A binder at this site on a bacterial DUF1902 domain-containing protein has to cover greasy side chains while accommodating the charges among them. Strands and loops present valine, isoleucine and leucine beside a glutamate, and a neighbouring helical surface mixes leucine with acidic and basic groups. The binder here is a 122-residue nanobody. All structures are models, and every effect on binding is predicted from them rather than measured.

Target sequence: MEYIIKINWDNEAGVWIATSDDIRGLVLESGSIDALMERVRYAVPDLLQENNQIPHNQTTLHFCAEKSERMYA

Starting nanobody: QVQLQESGGGLVQAGGSLRLSCAASGNTISDYVAGWYRQAPGKEREFVASILRSGYTYYADSVKGRFTISRDNAKNTVYLQMNSLKPEDTAVYYCAVGEEGVGVLPRAYDYWGQGTQVTVSS

Structure prediction before any mutation:
Amino acid sequence: MEYIIKINWDNEAGVWIATSDDIRGLVLESGSIDALMERVRYAVPDLLQENNQIPHNQTTLHFCAEKSERMYA
Amino acid sequence: QVQLQESGGGLVQAGGSLRLSCAASGNTISDYVAGWYRQAPGKEREFVASILRSGYTYYADSVKGRFTISRDNAKNTVYLQMNSLKPEDTAVYYCAVGEEGVGVLPRAYDYWGQGTQVTVSS
């Protein structure tokens, strides 16, 4: 089973935000993308249980990260 | 120690609006993830909305587009604006705050208010 985790940079707040269309309720933030991915990994089992989503014995988290930056001259 | 006090509940006709307030004392509300939950009689407590420390918001599907969570750091207060209310929105509404964790999970919250009743008549 593969779950897609979207990670987007919020320029105004200065943090990464993780969400997922596949895991209802997954919303986390961190200034460190590595810390964010770790927190997502720990949160997923609890979220699947809360959502009554049946976990599979082979679960993959697919992280897609995106950041846009304005460059100044 | 954070103490939370909800207000703004009451009786409203279907289609109406209410704004719930959650005033925090002790610590600054902006240091927390904040959320709203509700519980109707005979039902389990249900997630409604959360706002991250960054200001990012997340909503349960049943309220998306009708409810808005917000925060006023100067007043140390979290709000839930409820529009287009339906009889199924009738419940006791609780606000909660926590330092970390996923806001849709109840155990992400360390402090809970005592609740305010919202009743939507048809």

Numbering runs sequentially along each chain, without an antibody scheme. Initially, the nanobody's CDR2 lies across target I17, T19, G25, V27 and E29, while CDR3 reaches G25, L28 and the helical residues D46, L47 and E50. Each variant is built on the current lead and compared with it. All substitutions are in the nanobody.

## Variant 1: V33I

V33I, in CDR1, is predicted to improve binding and becomes the current lead. Neither valine nor isoleucine holds a lasting contact with the target. The extra methyl group might support the binding loops from within, but the contacts do not explain the gain.

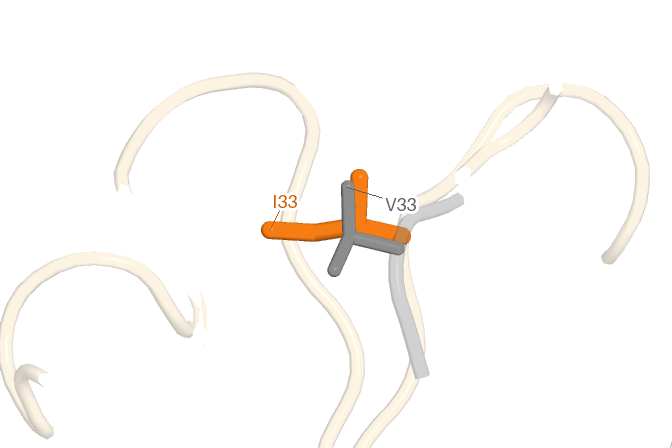
V33I is shown with the old side chain gray and the new one orange; target residues, blue in these close-ups, are too distant to appear here. Here and below, any dashes link polar atoms that lie close in one sampled model; the description keeps to bonds found in a majority of the models.

## Variant 2: D31N

With D31N, also in CDR1, predicted binding is essentially unchanged, and the lead keeps D31. Neither residue engages the target consistently, which may be why removing the charge matters little.

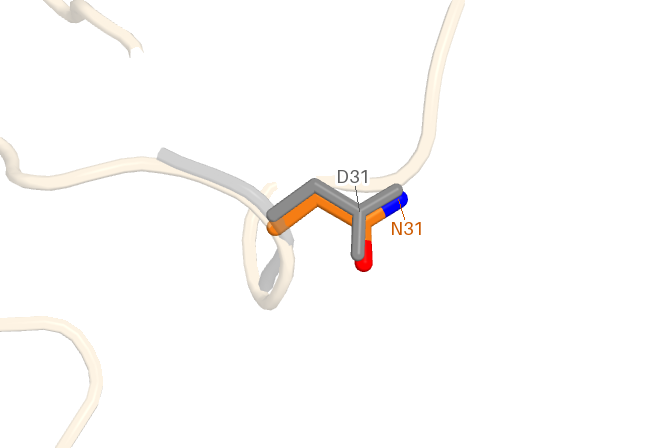
D31N is shown, with no target residue near enough to draw.

## Variant 3: L105K

The CDR3 substitution L105K comes out behind in the prediction and is dropped. Leucine rests against target L47 and E50. Lysine keeps those contacts and adds a salt bridge to target D46, but the ion pair apparently does not compensate for replacing a branched hydrophobic group with a flexible, charged one.

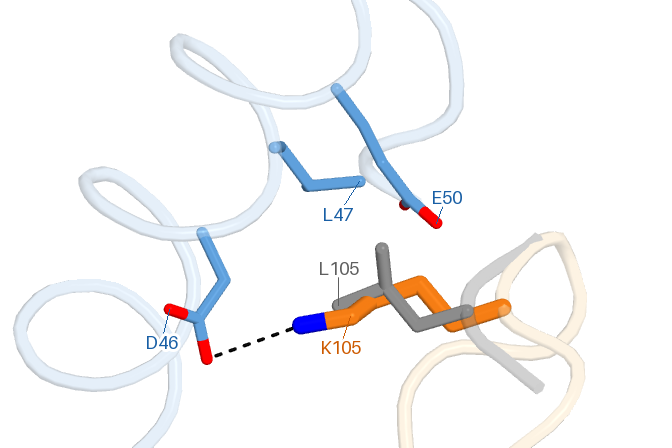
L105K is shown with target D46, L47 and E50.

## Variant 4: Y56E

Y56E, in CDR2, is predicted to impair binding severely, so tyrosine stays. Its ring covers target I17, T19 and V27. Glutamate still reaches I17 and V27, but loses T19 and brings a negative charge near target D10. Poorer coverage and repulsion probably both contribute.

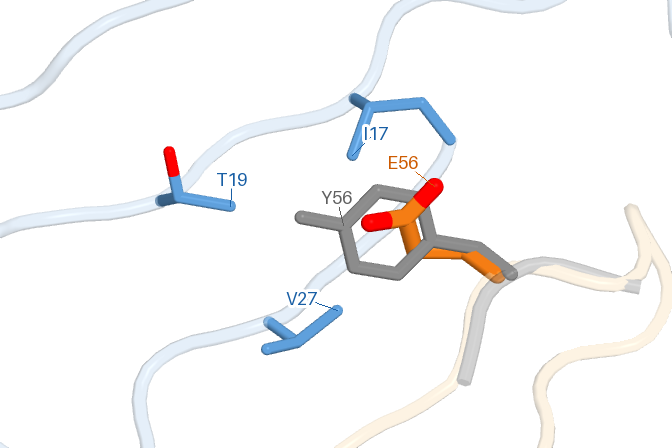
Y56E is shown with target I17, T19 and V27.

## Variant 5: S54H and V104L

S54H in CDR2 and V104L in CDR3 together have a strongly negative predicted effect, and neither is kept. Serine hydrogen-bonds to target E29, including through the backbone. Histidine retains hydrogen bonding to E29 and touches target A13 and V15, but the backbone bond disappears. Leucine extends the contact at 104 from target G25 to R24 and L47. The lost bond is a plausible cause, although the two substitutions cannot be separated.

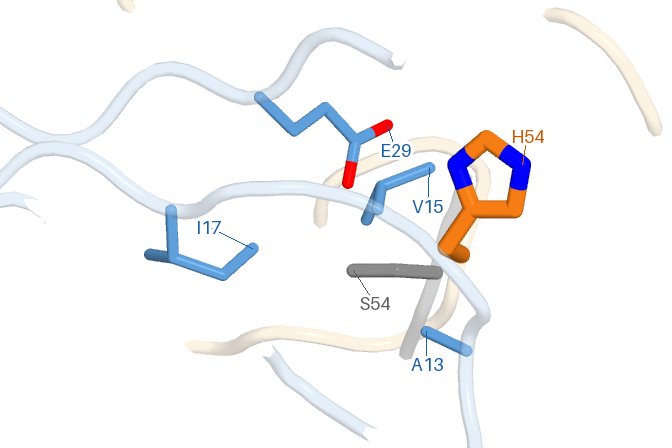
S54H is shown with target A13, V15, I17 and E29.

## Variant 6: S54I

S54I alone falls far behind in the prediction and is discarded. Isoleucine trades serine's hydrogen bonds to target E29 for nonpolar contact with A13, I17 and E29. Nanobody R53 also loses its backbone bond to E29, while nanobody Y56 leaves target T19 and hydrogen-bonds to target D10. As with histidine, a larger side chain seems to disturb the close fit around E29.

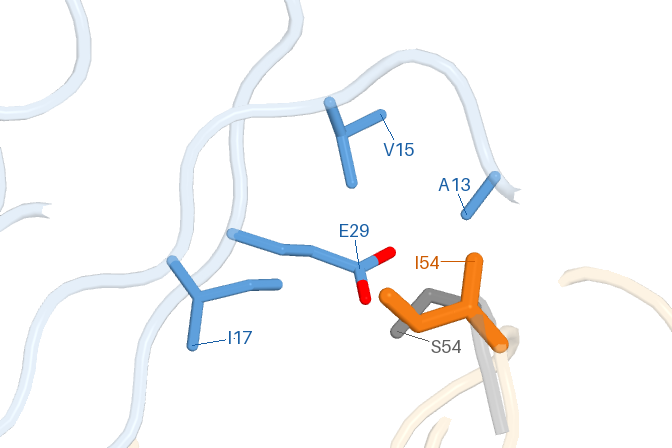
S54I is shown with target A13, V15, I17 and E29.

## Variant 7: Y56R and L105I

Pairing Y56R in CDR2 with L105I in CDR3 sharply reduces predicted binding, and the lead stands. The original tyrosine covers target I17, T19 and V27, and the leucine meets target L47 and E50. The variant cannot be placed reliably on the target, so its contacts are unknown and neither substitution can be singled out.

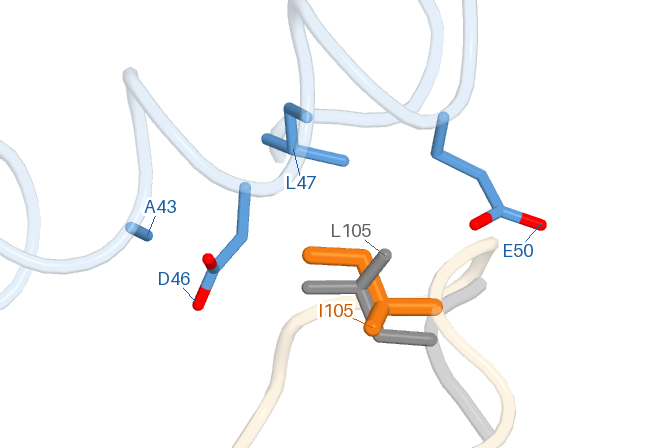
L105I is shown with target A43, D46, L47 and E50.

## Variant 8: E100Y

E100Y, in CDR3, leaves predicted binding about level and is not adopted. Glutamate only grazes target R39, whereas tyrosine lies against it and forms a hydrogen bond. Those additions may merely offset the loss of an attractive negative charge near the arginine.

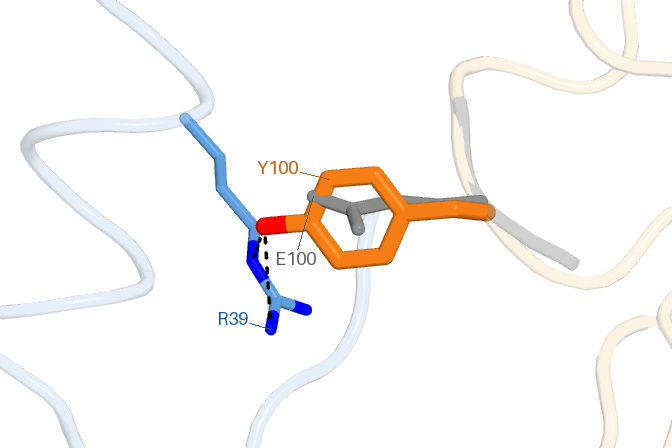
E100Y is shown with target R39.

## Variant 9: L52K and R53A

For L52K with R53A, both in CDR2, the predicted effect is strongly negative, so both are dropped. In the lead, L52 sits against target V27 and E29, and R53 makes a backbone hydrogen bond to E29. No dependable binding arrangement emerges for the variant, leaving the cause unresolved.

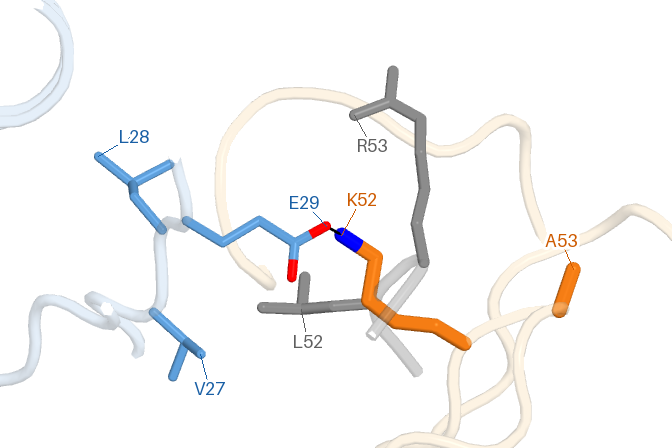
L52K and R53A are shown with target V27, L28 and E29.

## Variant 10: L105V

Predicted binding is reduced by L105V, and leucine is retained. The shorter valine still touches target L47 but no longer reaches E50. Taken with the lysine result, this suggests that the position needs both reach and hydrophobic character.

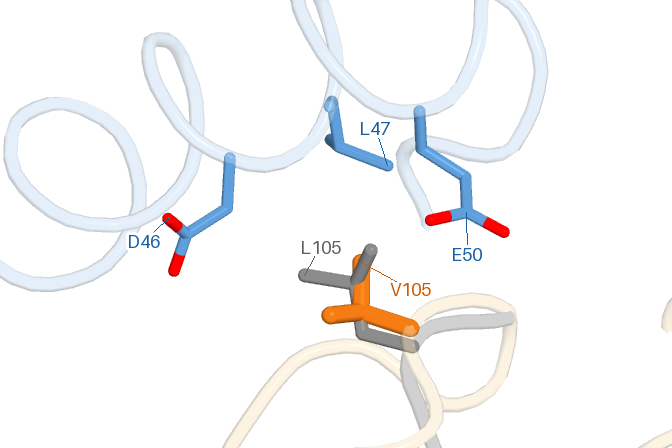
L105V is shown with target D46, L47 and E50.

## Variant 11: L52W

L52W comes out behind in the prediction and is set aside. Tryptophan meets the same target residues as leucine, V27 and E29, so the contacts offer no clear explanation. Its broad, rigid ring may simply fit less well.

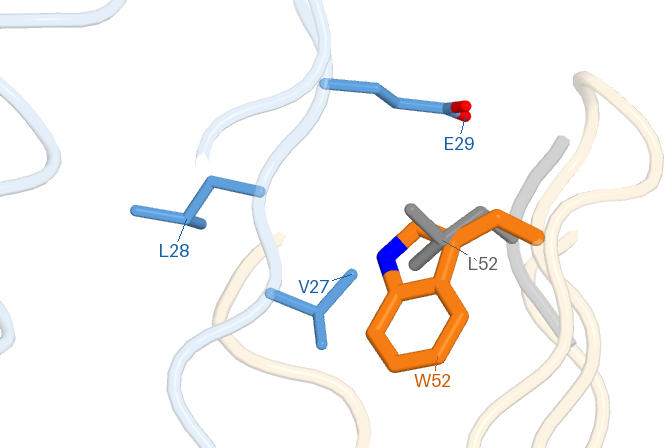
L52W is shown with target V27, L28 and E29.

## Variant 12: V102P

The predicted effect of V102P, in CDR3, is positive, and it joins V33I in the current lead. Proline preserves valine's contacts with target L28 and L47 and adds A43, while nanobody E100 now settles against target R39. The ring plausibly suits this nonpolar patch between strand and helix, and may also steady the loop.

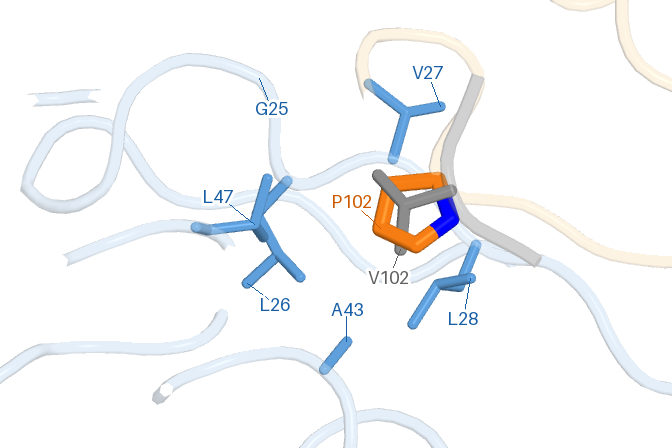
V102P is shown with target G25, L26, V27, L28, A43 and L47.

## Variant 13: L52S

With L52S, predicted binding is greatly reduced, so leucine remains. In the current lead it lies along target V27, L28 and E29. Serine gives up that packing for a hydrogen bond to E29, apparently a poor exchange. Alongside tryptophan, this points to a preference for a medium-sized hydrophobic side chain.

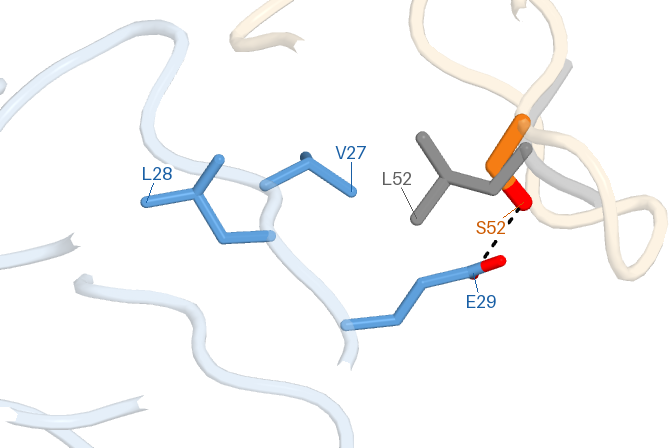
L52S is shown with target V27, L28 and E29.

## Variant 14: Y58K and G101N

Y58K in CDR2 and G101N in CDR3 land far behind in the prediction, and neither is carried forward. The lead's tyrosine contacts target G25 and V27 and hydrogen-bonds to the G25 backbone, while its glycine just brushes target L28. The variant's position on the target is too uncertain to interpret. Losing the ring or the glycine's flexibility could each be responsible.

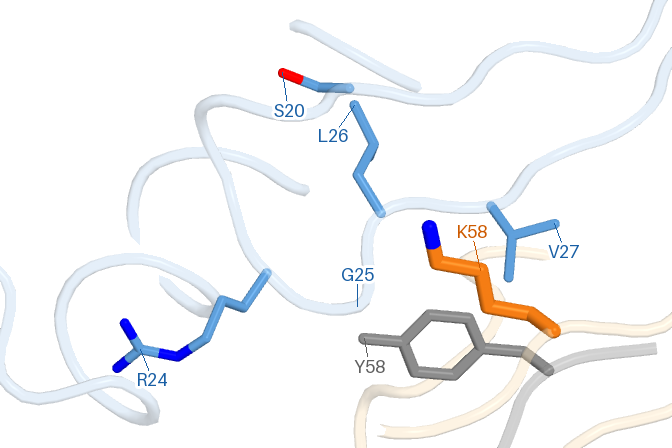
Y58K is shown with target S20, R24, G25, L26 and V27.

## Variant 15: D31N and T57P

D31N in CDR1 combined with T57P in CDR2 comes out ahead in the prediction, and both enter the current lead. Neither position contacts the target consistently before or after, but nanobody R53 gains packing against target E29. Proline may shape CDR2 favorably, given that D31N alone was neutral. That comparison used an earlier lead, however, and T57P is not tested alone.

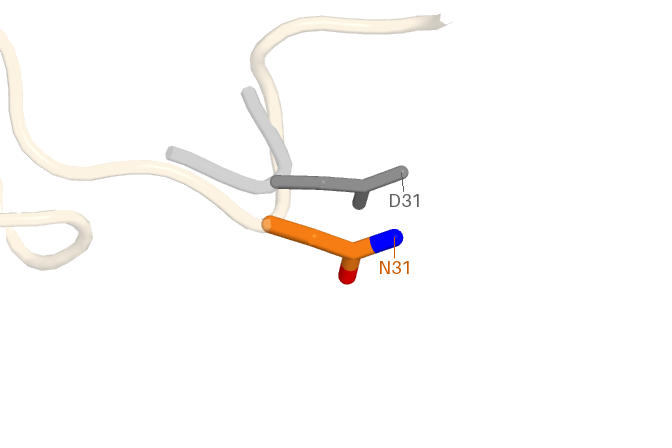
D31N is shown without target residues, as none lies close enough.

## Variant 16: L52E and P102V

L52E together with the reversion P102V is predicted to impair binding, and the lead is kept. Glutamate still touches target V27 and E29, but loses L28 and places like charges together at E29. Nanobody R53 loses its packing and salt bridge with E29, and valine at 102 gives up target A43. Both substitutions could contribute to the decline.

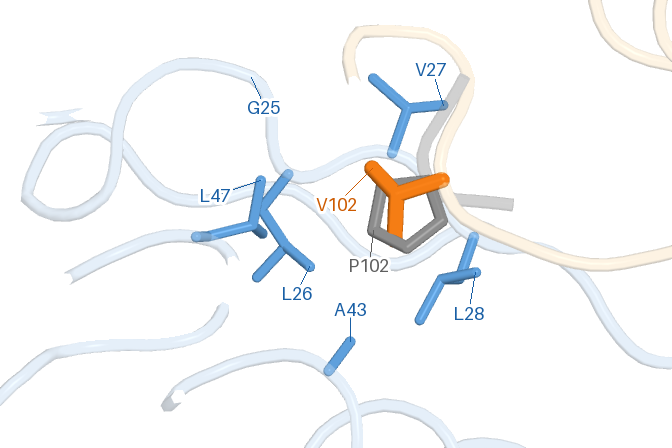
P102V is shown with target G25, L26, V27, L28, A43 and L47.

## Variant 17: P106E

P106E, in CDR3, makes no appreciable difference to predicted binding, and proline stays. Neither side chain maintains contact with the target, consistent with a tolerant position.

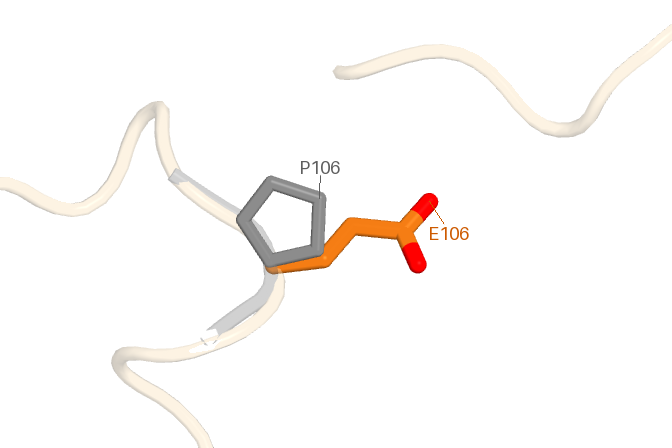
P106E is shown, with no target residue in drawing range.

## The resulting design

The best design overall is variant 15, carrying D31N, V33I, T57P and V102P. Its predicted binding is much better than the starting nanobody's, and its interface is modelled with confidence.

Final nanobody: QVQLQESGGGLVQAGGSLRLSCAASGNTISNYIAGWYRQAPGKEREFVASILRSGYPYYADSVKGRFTISRDNAKNTVYLQMNSLKPEDTAVYYCAVGEEGPGVLPRAYDYWGQGTQVTVSS

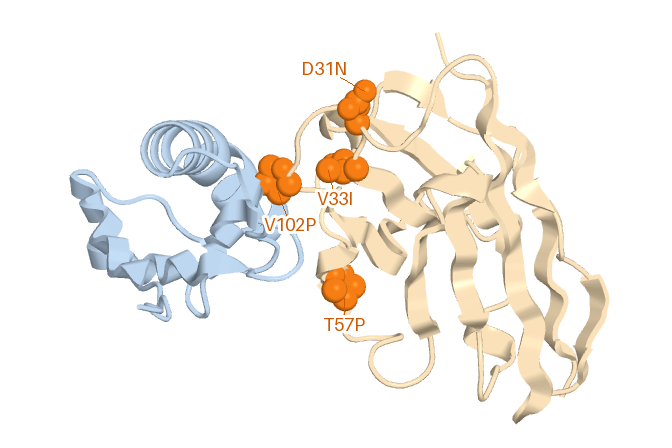
The final complex is shown with the target pale blue, the nanobody pale orange and side chains that differ from the start as orange spheres.

## What this target wants

In CDR2, the predictions favor a medium-sized hydrophobe, L52, along target V27, L28 and E29, and a small hydrogen-bonding residue, S54, at E29. Nanobody R53 adds a backbone bond and salt bridge to E29, despite lying near target R39. Aromatic Y56 covers target I17, T19 and V27, while Y58 meets G25 and V27. Neither R53 nor Y58 is tested in isolation.

In CDR3, the predictions favor compact, nonpolar P102 against target L28, A43 and L47, and L105 spanning target L47 and E50. Nanobody V104 touches target G25, and E100 and R107 form salt bridges with target R39 and D46, respectively, though tyrosine does about as well at 100 in an earlier lead. Outside the direct contacts, I33 and the N31/P57 pair are worth retaining.

The predictions argue against bulk at 54, a small polar or oversized residue at 52, an acid at 56, and a shorter or positively charged side chain at 105. New hydrogen bonds and salt bridges bring no predicted gain here when they come at the expense of well-fitted hydrophobic packing.